Mutating a nanobody against an OmpA-OmpF porin

The nanobody covers a patch of helix, strand and loop on an OOP family OmpA-OmpF porin from Rhodanobacteraceae, where hydrophobic side chains lie beside an exposed strand edge. It reaches this surface almost entirely through its CDR3 loop. All structures and binding changes here are computed, not measured in the lab.

Target sequence: MTIRIARFAFPTLALLASAGAHAQAYVGASVGRSSIDIDRAARSDAFLDLGFDGAHTTVDDADTAYRVYGGYFFLPYVGMELAYVDLGRFSFRTDVQPTGSLVGRTRIHGGEASIVGRLPIGDAFAVYARAGAYAARVRTRYSGSGSVTVIDGAEQQAKRTTKAAYAIGAIYAFNPHWIARVEWARYDGLGDELTGGSTDANIASVGVAYAF

Starting nanobody: QVQLVESGGGLVQPGGSLRLSCAASGSISSIDYMGWYRQAPGKQRELVAHISSGGSTNYADSVKGRFTISRDNAKNTVYLQMNSLKPEDTAVYYCNELKRIGGALIYNRDGSGSSWGQGTQVTVSS

Backbone model:
Amino acid sequence: MTIRIARFAFPTLALLASAGAHAQAYVGASVGRSSIDIDRAARSDAFLDLGFDGAHTTVDDADTAYRVYGGYFFLPYVGMELAYVDLGRFSFRTDVQPTGSLVGRTRIHGGEASIVGRLPIGDAFAVYARAGAYAARVRTRYSGSGSVTVIDGAEQQAKRTTKAAYAIGAIYAFNPHWIARVEWARYDGLGDELTGGSTDANIASVGVAYAF
Amino acid sequence: QVQLVESGGGLVQPGGSLRLSCAASGSISSIDYMGWYRQAPGKQRELVAHISSGGSTNYADSVKGRFTISRDNAKNTVYLQMNSLKPEDTAVYYCNELKRIGGALIYNRDGSGSSWGQGTQVTVSS
Repeated sequence: MTIRIARFAFPTLALLASAGAHAQAYVGASVGRSSIDIDRAARSDAFLDLGFDGAHTTVDDADTAYRVYGGYFFLPYVGMELAYVDLGRFSFRTDVQPTGSLVGRTRIHGGEASIVGRLPIGDAFAVYARAGAYAARVRTRYSGSGSVTVIDGAEQQAKRTTKAAYAIGAIYAFNPHWIARVEWARYDGLGDELTGGSTDANIASVGVAYAF
Repeated sequence: QVQLVESGGGLVQPGGSLRLSCAASGSISSIDYMGWYRQAPGKQRELVAHISSGGSTNYADSVKGRFTISRDNAKNTVYLQMNSLKPEDTAVYYCNELKRIGGALIYNRDGSGSSWGQGTQVTVSS
């Protein structure tokens, strides 16, 4: 039963590994769900330090992420990949006593460069890992209400940061040119402006790529 | 809890100068941002200048070029040098801290009376 399915004509991982003995280029795109870790207590404590009588922080810590990428295997199992990554939008809200609030809304996007290692498993599958750096632009808008006042000219901040990125994933080849990828990626230390401290981001994604 | 006492206000003629002082009961070296505020009759308290622990300053447009904020962490004191004073600068002046939360610099506008000092009156009148 599995023989009829497992061995149909998708010999593409060997093609990806062996193309031309020199180099194999590819382009792809993926969509996924991003999430960030936010220390709600640390955020709330900062408000208490300013003399607010109470503080409670809630977060919108997940969004849709997009990645478009191009890569090049200069060795059969080792290559490089460049990408544009849009992690999406995230927000926090801190409600305070006496009545007031601070809302922060953050957008994260940027360029990524990584080294990719892949290991074929069977005829149509491979697993891979990649590690590199993500050069992100983090833009945050702040709004205050009630007892909380944001200084004029500080309602919007933009910052560039470069942080470590790594991922693991799996590849399925439909044919010599078209492949599917599933990936879990982690970006260290991206949420500095969102929370007042370091925050890691994770993405689970699916996508397709075209190998030349 | 650091107590803050404002002083140095008074009556001056237009074009005059005053130097305000904000004396703290404890160390201000760990306080990242200190600010001078003013409250005119019938208006809400507004920030006129702030200074970071590293010495970076910022001014409201209405006072830019006329006021200078400084801090002396060794003396636990923040100063506001006010030059070229105008009648519209008439207000009670207060000092207090600000906090940077992420990229936002915020303060507690409605804060309890215990978190604000008595202030120092500045009157600019001919």

Numbering is sequential along each chain and follows no antibody scheme. Every mutation falls in the nanobody's CDR3, and the partners a nanobody residue touches are always target residues. Each design is built on and compared with the incumbent, the best design so far.

The first design changes serine 112, which has no steady target contact, to valine. The predicted effect on binding is inconsequential, and the incumbent stays. Val112 only grazes Asp53, probably too lightly to bury much hydrophobic surface.

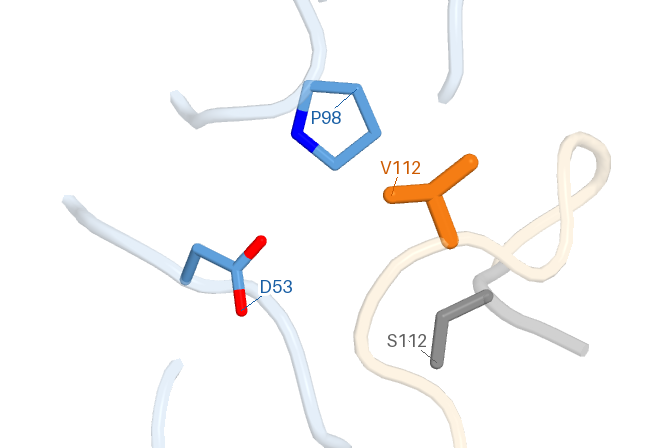
Serine 112 to valine near target Asp53 and Pro98, with the old side chain gray, the new one orange and target residues blue. The close-ups each come from a single predicted structure, whose polar contacts are dashed; the description keeps to bonds found in a majority of the models.

Serine 115, also without a steady partner, is mutated to asparagine. This leaves predicted binding about where it was, and the mutation is set aside. The longer polar side chain finds no lasting contact either.

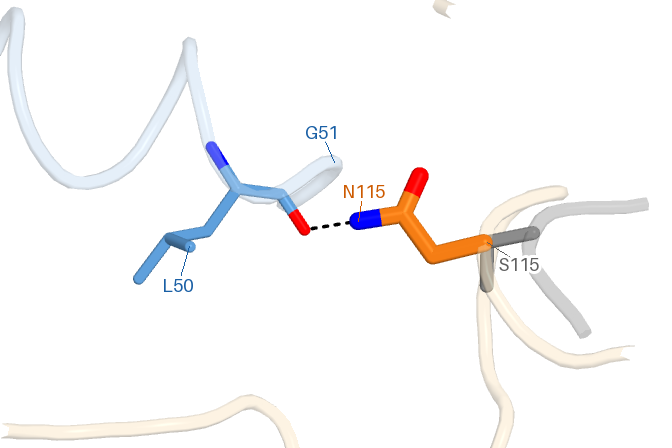
Serine 115 to asparagine, with target Leu50 and Gly51.

The next mutation is arginine 109 to leucine. The arginine hydrogen-bonds to the backbone of Gly146 and pairs backbone to backbone with Ser147. If tested, this design is expected to come out behind the incumbent. Leu109 loses those bonds and merely brushes Thr149, while the nanobody's Tyr107 loses its backbone bond to Thr149. A hydrophobic side chain seems a poor match for this polar edge.

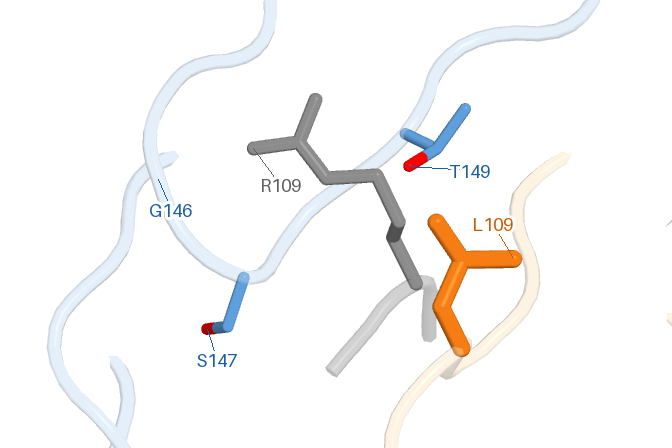
Arginine 109 to leucine, with target Gly146, Ser147 and Thr149.

Alanine 104, which rests against Tyr142, becomes valine. Predicted affinity stands about level with that of the incumbent, which is retained. Valine keeps Tyr142 and also reaches Val150 and Gly153, so there appears to be room for it but little reward.

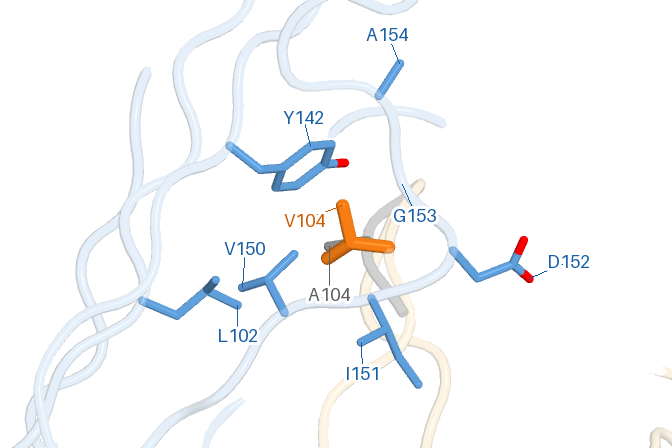
Alanine 104 to valine, with target residues including Tyr142, Val150 and Gly153.

One design combines arginine 109 to serine, aspartate 110 to glycine and serine 115 to asparagine. Arg109 bonds to Gly146 and Ser147, Asp110 leans on Ser147, and Ser115 has no steady partner. The computed effect is favorable, and this becomes the incumbent.

Ser109 keeps the backbone pairing with Ser147 and adds hydrogen bonds to that residue's backbone and to Thr149. Gly110 only skims Ser147, and Asn115 still has no steady contact. A small hydroxyl plausibly suits the strand edge, though the gain cannot be assigned to any one mutation.

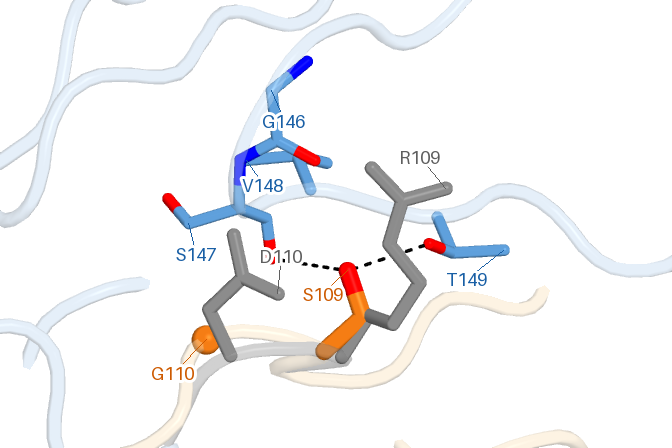
Arginine 109 to serine and aspartate 110 to glycine, with target Gly146 through Thr149.

Leucine 98, lying against Ile151, is changed to phenylalanine. The predicted verdict is detrimental. Phe98 touches the same residue, so the contacts do not explain the loss, although a rigid ring may fit less comfortably.

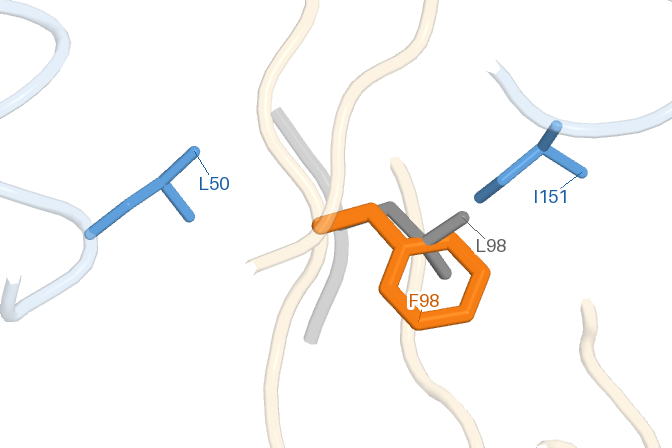
Leucine 98 to phenylalanine, with target Leu50 and Ile151.

Alanine 104, beside Tyr142, is now mutated to leucine. This sharply reduces predicted binding, and the nanobody can no longer be placed reliably on the target. Since valine is tolerated in the earlier background, leucine's longer reach probably exceeds the available space.

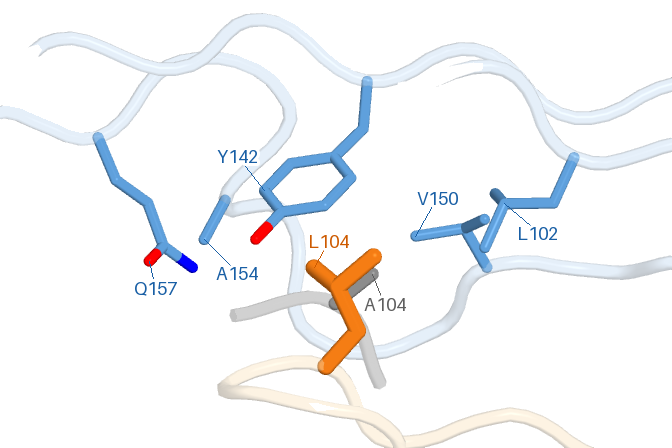
Alanine 104 to leucine, with target residues including Tyr142, Val150 and Gln157.

Asparagine 108, which sits against Phe52, becomes aspartate. In a test, this design would be expected to finish ahead of the incumbent, and it takes over that role. Asp108 still touches Phe52, and the differences appear elsewhere. The nanobody's Ser114 gains hydrogen bonds to the backbone of Gly51, and its Ile101 regains contact with the target's Leu102. In this new incumbent, Asn115 also engages Asp49 and Leu50. The aspartate forms no salt bridge with the target, so it may act by settling the shape of CDR3.

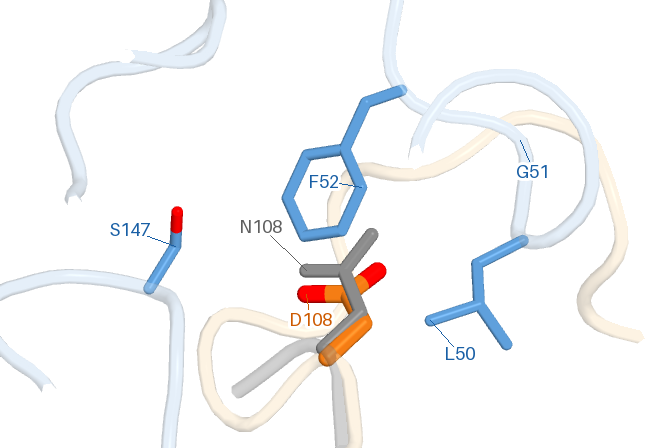
Asparagine 108 to aspartate, with target Leu50, Gly51, Phe52 and Ser147.

The next design carries isoleucine 101 to valine, tyrosine 107 to histidine and glycine 113 to threonine. Ile101 nestles among Ala46, Phe47 and the target's Leu102. Tyr107 pairs with the backbone of Thr149 and covers Thr149 and Ile151, while Gly113 grazes Gly51. Predicted affinity falls far below the incumbent's. No dependable binding arrangement emerges, so reduced hydrophobic cover and a stiffer loop are only possible causes.

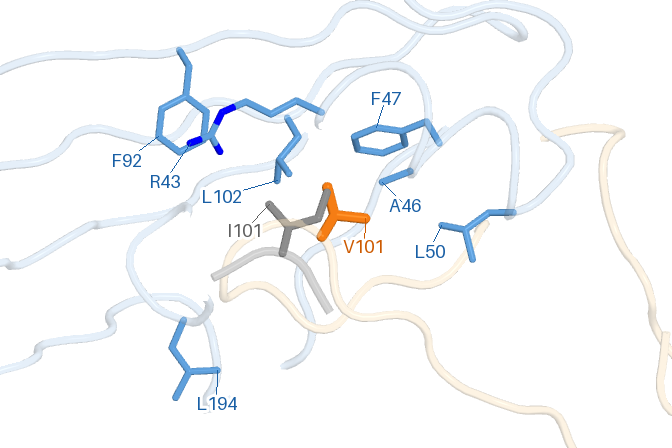
Isoleucine 101 to valine, with target residues including Ala46, Phe47 and Leu102.

Leucine 98 to methionine, isoleucine 106 to methionine and glycine 110 to threonine come together. Leu98 touches Ile151, Gly110 skims Ser147, and Ile106 sits among Phe47, Leu50, Leu102, Val148 and Val150. The computed effect on binding is strongly unfavorable. Met98 keeps its partner and Thr110 leans on Ser147, but Met106 loses Leu102 and Val150. An unbranched chain may fill this pocket less well, though the other mutations could contribute.

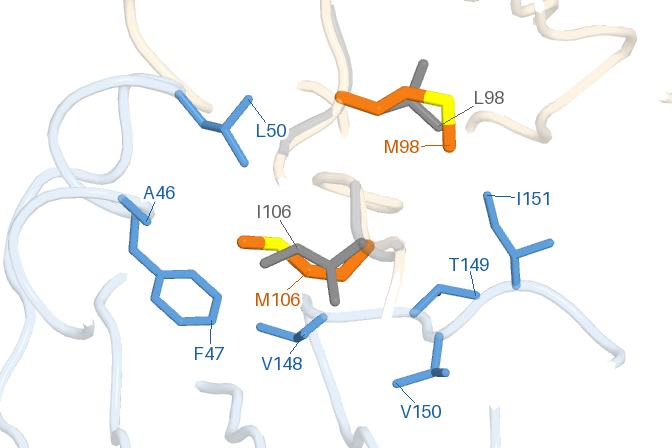
Isoleucine 106 and leucine 98 to methionine, with target residues including Phe47, Leu50, Val150 and Ile151.

Serine 109, hydrogen-bonded in the incumbent to Gly146, Ser147 and Thr149, is changed to threonine. The predicted verdict is heavily detrimental. Thr109 keeps the bonds to the target's backbone but rests against Thr149 without bonding to it. The nanobody's Ser114 loses its bonds to Gly51, and Asn115 loses its packing against Leu50. The added methyl group may turn the hydroxyl and disturb the loop beyond it.

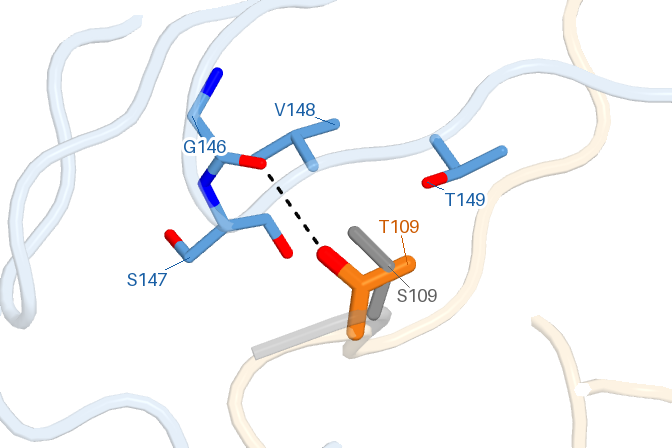
Serine 109 to threonine, with target Gly146 through Thr149.

Tyrosine 107, lying across Thr149 and Ile151, becomes valine. This greatly weakens predicted binding. Val107 retains the backbone bond and the Ile151 contact but no longer covers Thr149, and the nanobody's Ser114 again releases Gly51. The broad ring probably supports the interface in a way that a short side chain cannot.

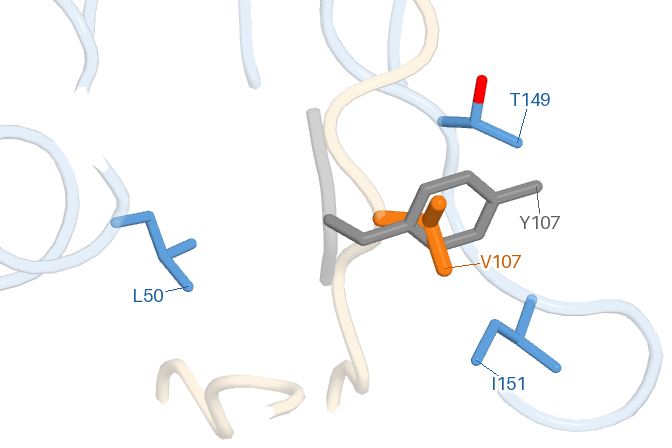
Tyrosine 107 to valine, with target Leu50, Thr149 and Ile151.

Another design joins glycine 102 to phenylalanine, tyrosine 107 to valine and asparagine 115 to serine. Gly102 pairs with the backbone of Thr195, Tyr107 covers Thr149 and Ile151, and Asn115 bonds to the backbone of Asp49 and Leu50. If tested, it is expected to trail the incumbent by a wide margin.

The nanobody shifts, and Phe102 trades the Thr195 bond for contacts with Arg43, Ala46, Phe92, Leu102 and Tyr142. Val107 keeps only its backbone bond, Ser115 has no steady partner, and the nanobody's Lys99 loses its salt bridge to Asp49. Val107 is costly alone, so the phenylalanine's own effect remains unclear.

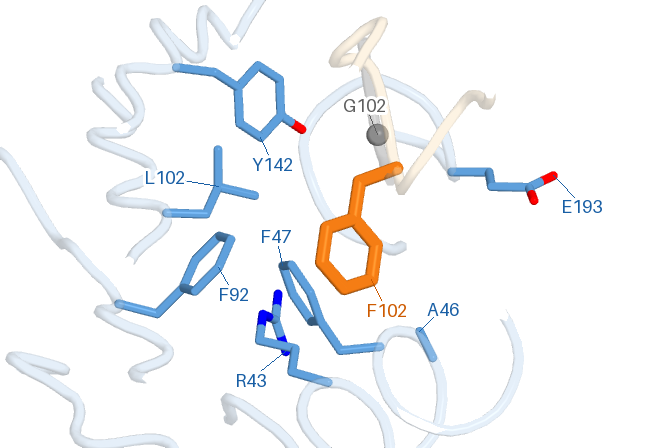
Glycine 102 to phenylalanine, with target residues including Arg43, Phe92 and Tyr142.

Tyrosine 107 is next mutated to lysine, at the same site over Thr149 and Ile151. Modelled affinity stands far below the incumbent's. Lys107 keeps both partners and the backbone bond, yet the nanobody's Lys99 loses its salt bridge and Ile106 loses Leu50. Taken with valine, this suggests that the ring helps hold neighboring residues in place.

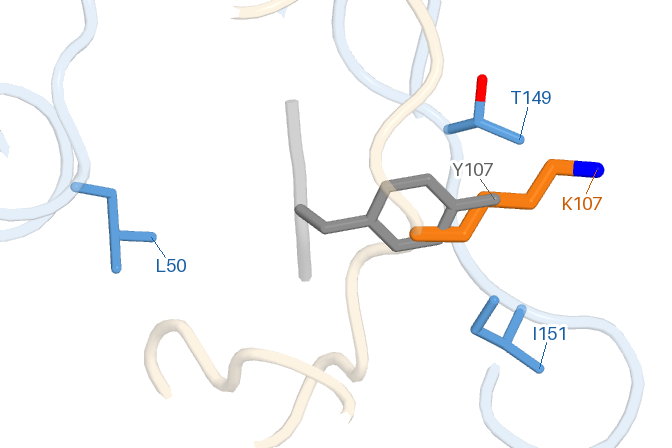
Tyrosine 107 to lysine, with target Leu50, Thr149 and Ile151.

Serine 112, now in light contact with Pro98, becomes leucine. The predicted effect is neutral, and the incumbent stays. Leu112 settles against Pro98, but as with valine, extra hydrophobic bulk seems to matter little at this peripheral position.

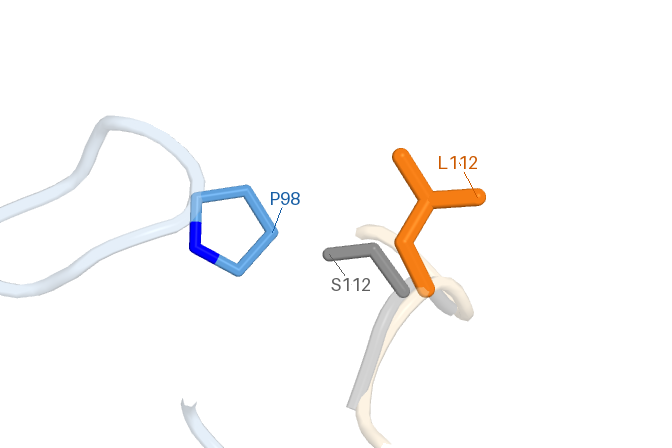
Serine 112 to leucine, with target Pro98.

Glycine 103 to arginine is combined with aspartate 108 to proline and glycine 110 to valine. The backbone of Gly103 bonds to Tyr142 and Gln157, Asp108 touches Phe52, and Gly110 skims Ser147. The computed verdict is severely detrimental. Arg103 adds hydrogen bonds to Thr140 and the backbone of Glu155, Pro108 keeps Phe52, and Val110 leans on Ser147, but the nanobody's Ser114 loses its bonds to Gly51. Replacing glycines and adding a proline may strain the loop more than the new contacts repay.

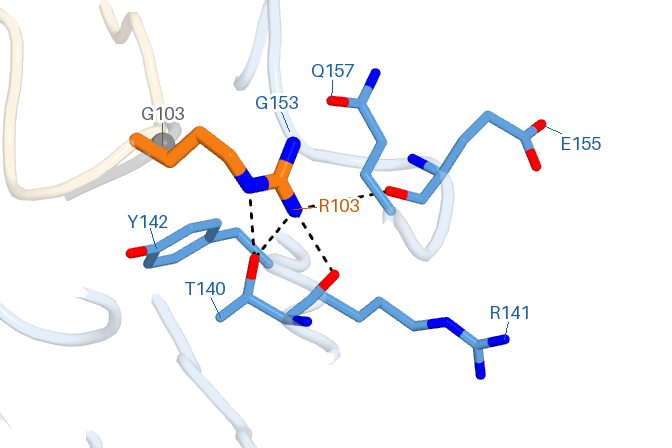
Glycine 103 to arginine, with target residues including Thr140, Tyr142, Glu155 and Gln157.

The next design has glycine 102 to threonine, glycine 103 to asparagine and serine 114 to threonine. The original residues hydrogen-bond to Thr195, to Tyr142 and Gln157, and to Gly51, respectively. The combination cuts predicted binding steeply, leaving no trustworthy model of the complex. The glycines may permit a turn that other residues resist, but no mutation is isolated.

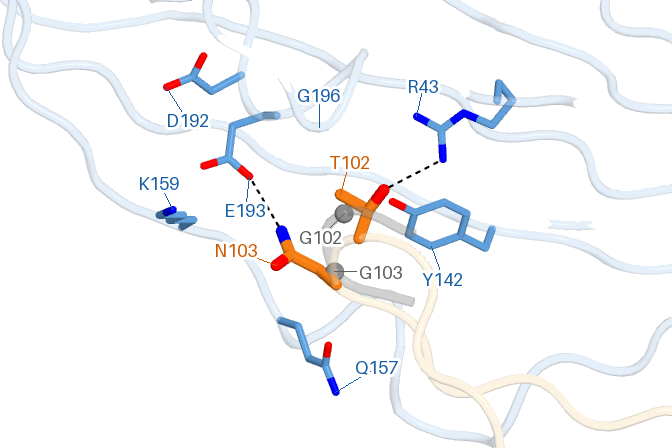
Glycine 103 to asparagine and glycine 102 to threonine, with target residues including Tyr142, Gln157 and Glu193.

Isoleucine 101 to valine is paired with glycine 102 to proline and tyrosine 107 to methionine. These positions meet the hydrophobic patch around Phe47, the backbone of Thr195, and the Thr149 and Ile151 surface, respectively. In a test, the design is expected to land far behind the incumbent. Its placement is too uncertain to read contacts from. Proline restricts the backbone and cannot donate a backbone hydrogen bond, though losing the tyrosine ring might be enough by itself.

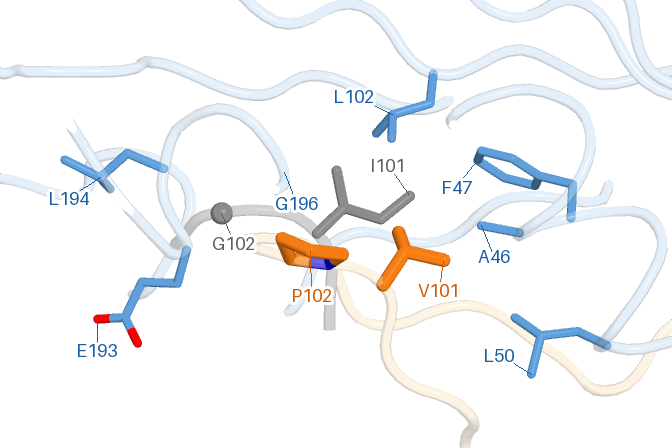
Isoleucine 101 to valine and glycine 102 to proline, with target residues including Phe47, Leu102 and Leu194.

The best design overall carries asparagine 108 to aspartate, arginine 109 to serine, aspartate 110 to glycine and serine 115 to asparagine. It is predicted to bind far better than the starting nanobody, with moderate confidence in the modelled interface.

Final nanobody: QVQLVESGGGLVQPGGSLRLSCAASGSISSIDYMGWYRQAPGKQRELVAHISSGGSTNYADSVKGRFTISRDNAKNTVYLQMNSLKPEDTAVYYCNELKRIGGALIYDSGGSGSNWGQGTQVTVSS

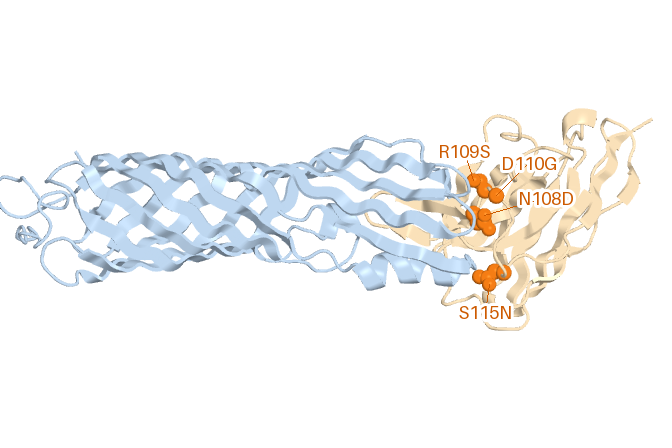
The whole final complex, with the target pale blue, the nanobody pale orange and side chains that differ from the start as orange spheres.

The predictions favor a loop that lays its backbone along the target's Ser147, Thr149 and Ile151, through nanobody positions 109, 107 and 105. The best design fills the hydrophobic surface around the target's Phe47 with branched Ile101 and Ile106, and meets the target's Ile151 with Leu98 and framework Leu47. Its Lys99 supplies a salt bridge to Asp49, while Ser114 and Asn115 hold the target's backbone from Asp49 to Gly51.

Among the nanobody side chains tried, the predictions prefer tyrosine at 107, aspartate at 108, serine at 109 and alanine or valine at 104. Glycines at 102, 103 and 110 appear worth keeping, although that evidence comes only from combined mutations. Position 112 is tolerant but offers little. The substitutions to avoid are phenylalanine at 98, leucine at 104, valine or lysine at 107, and leucine or threonine at 109. On this surface, preserving the loop's fit appears to count for more than adding contacts with larger side chains.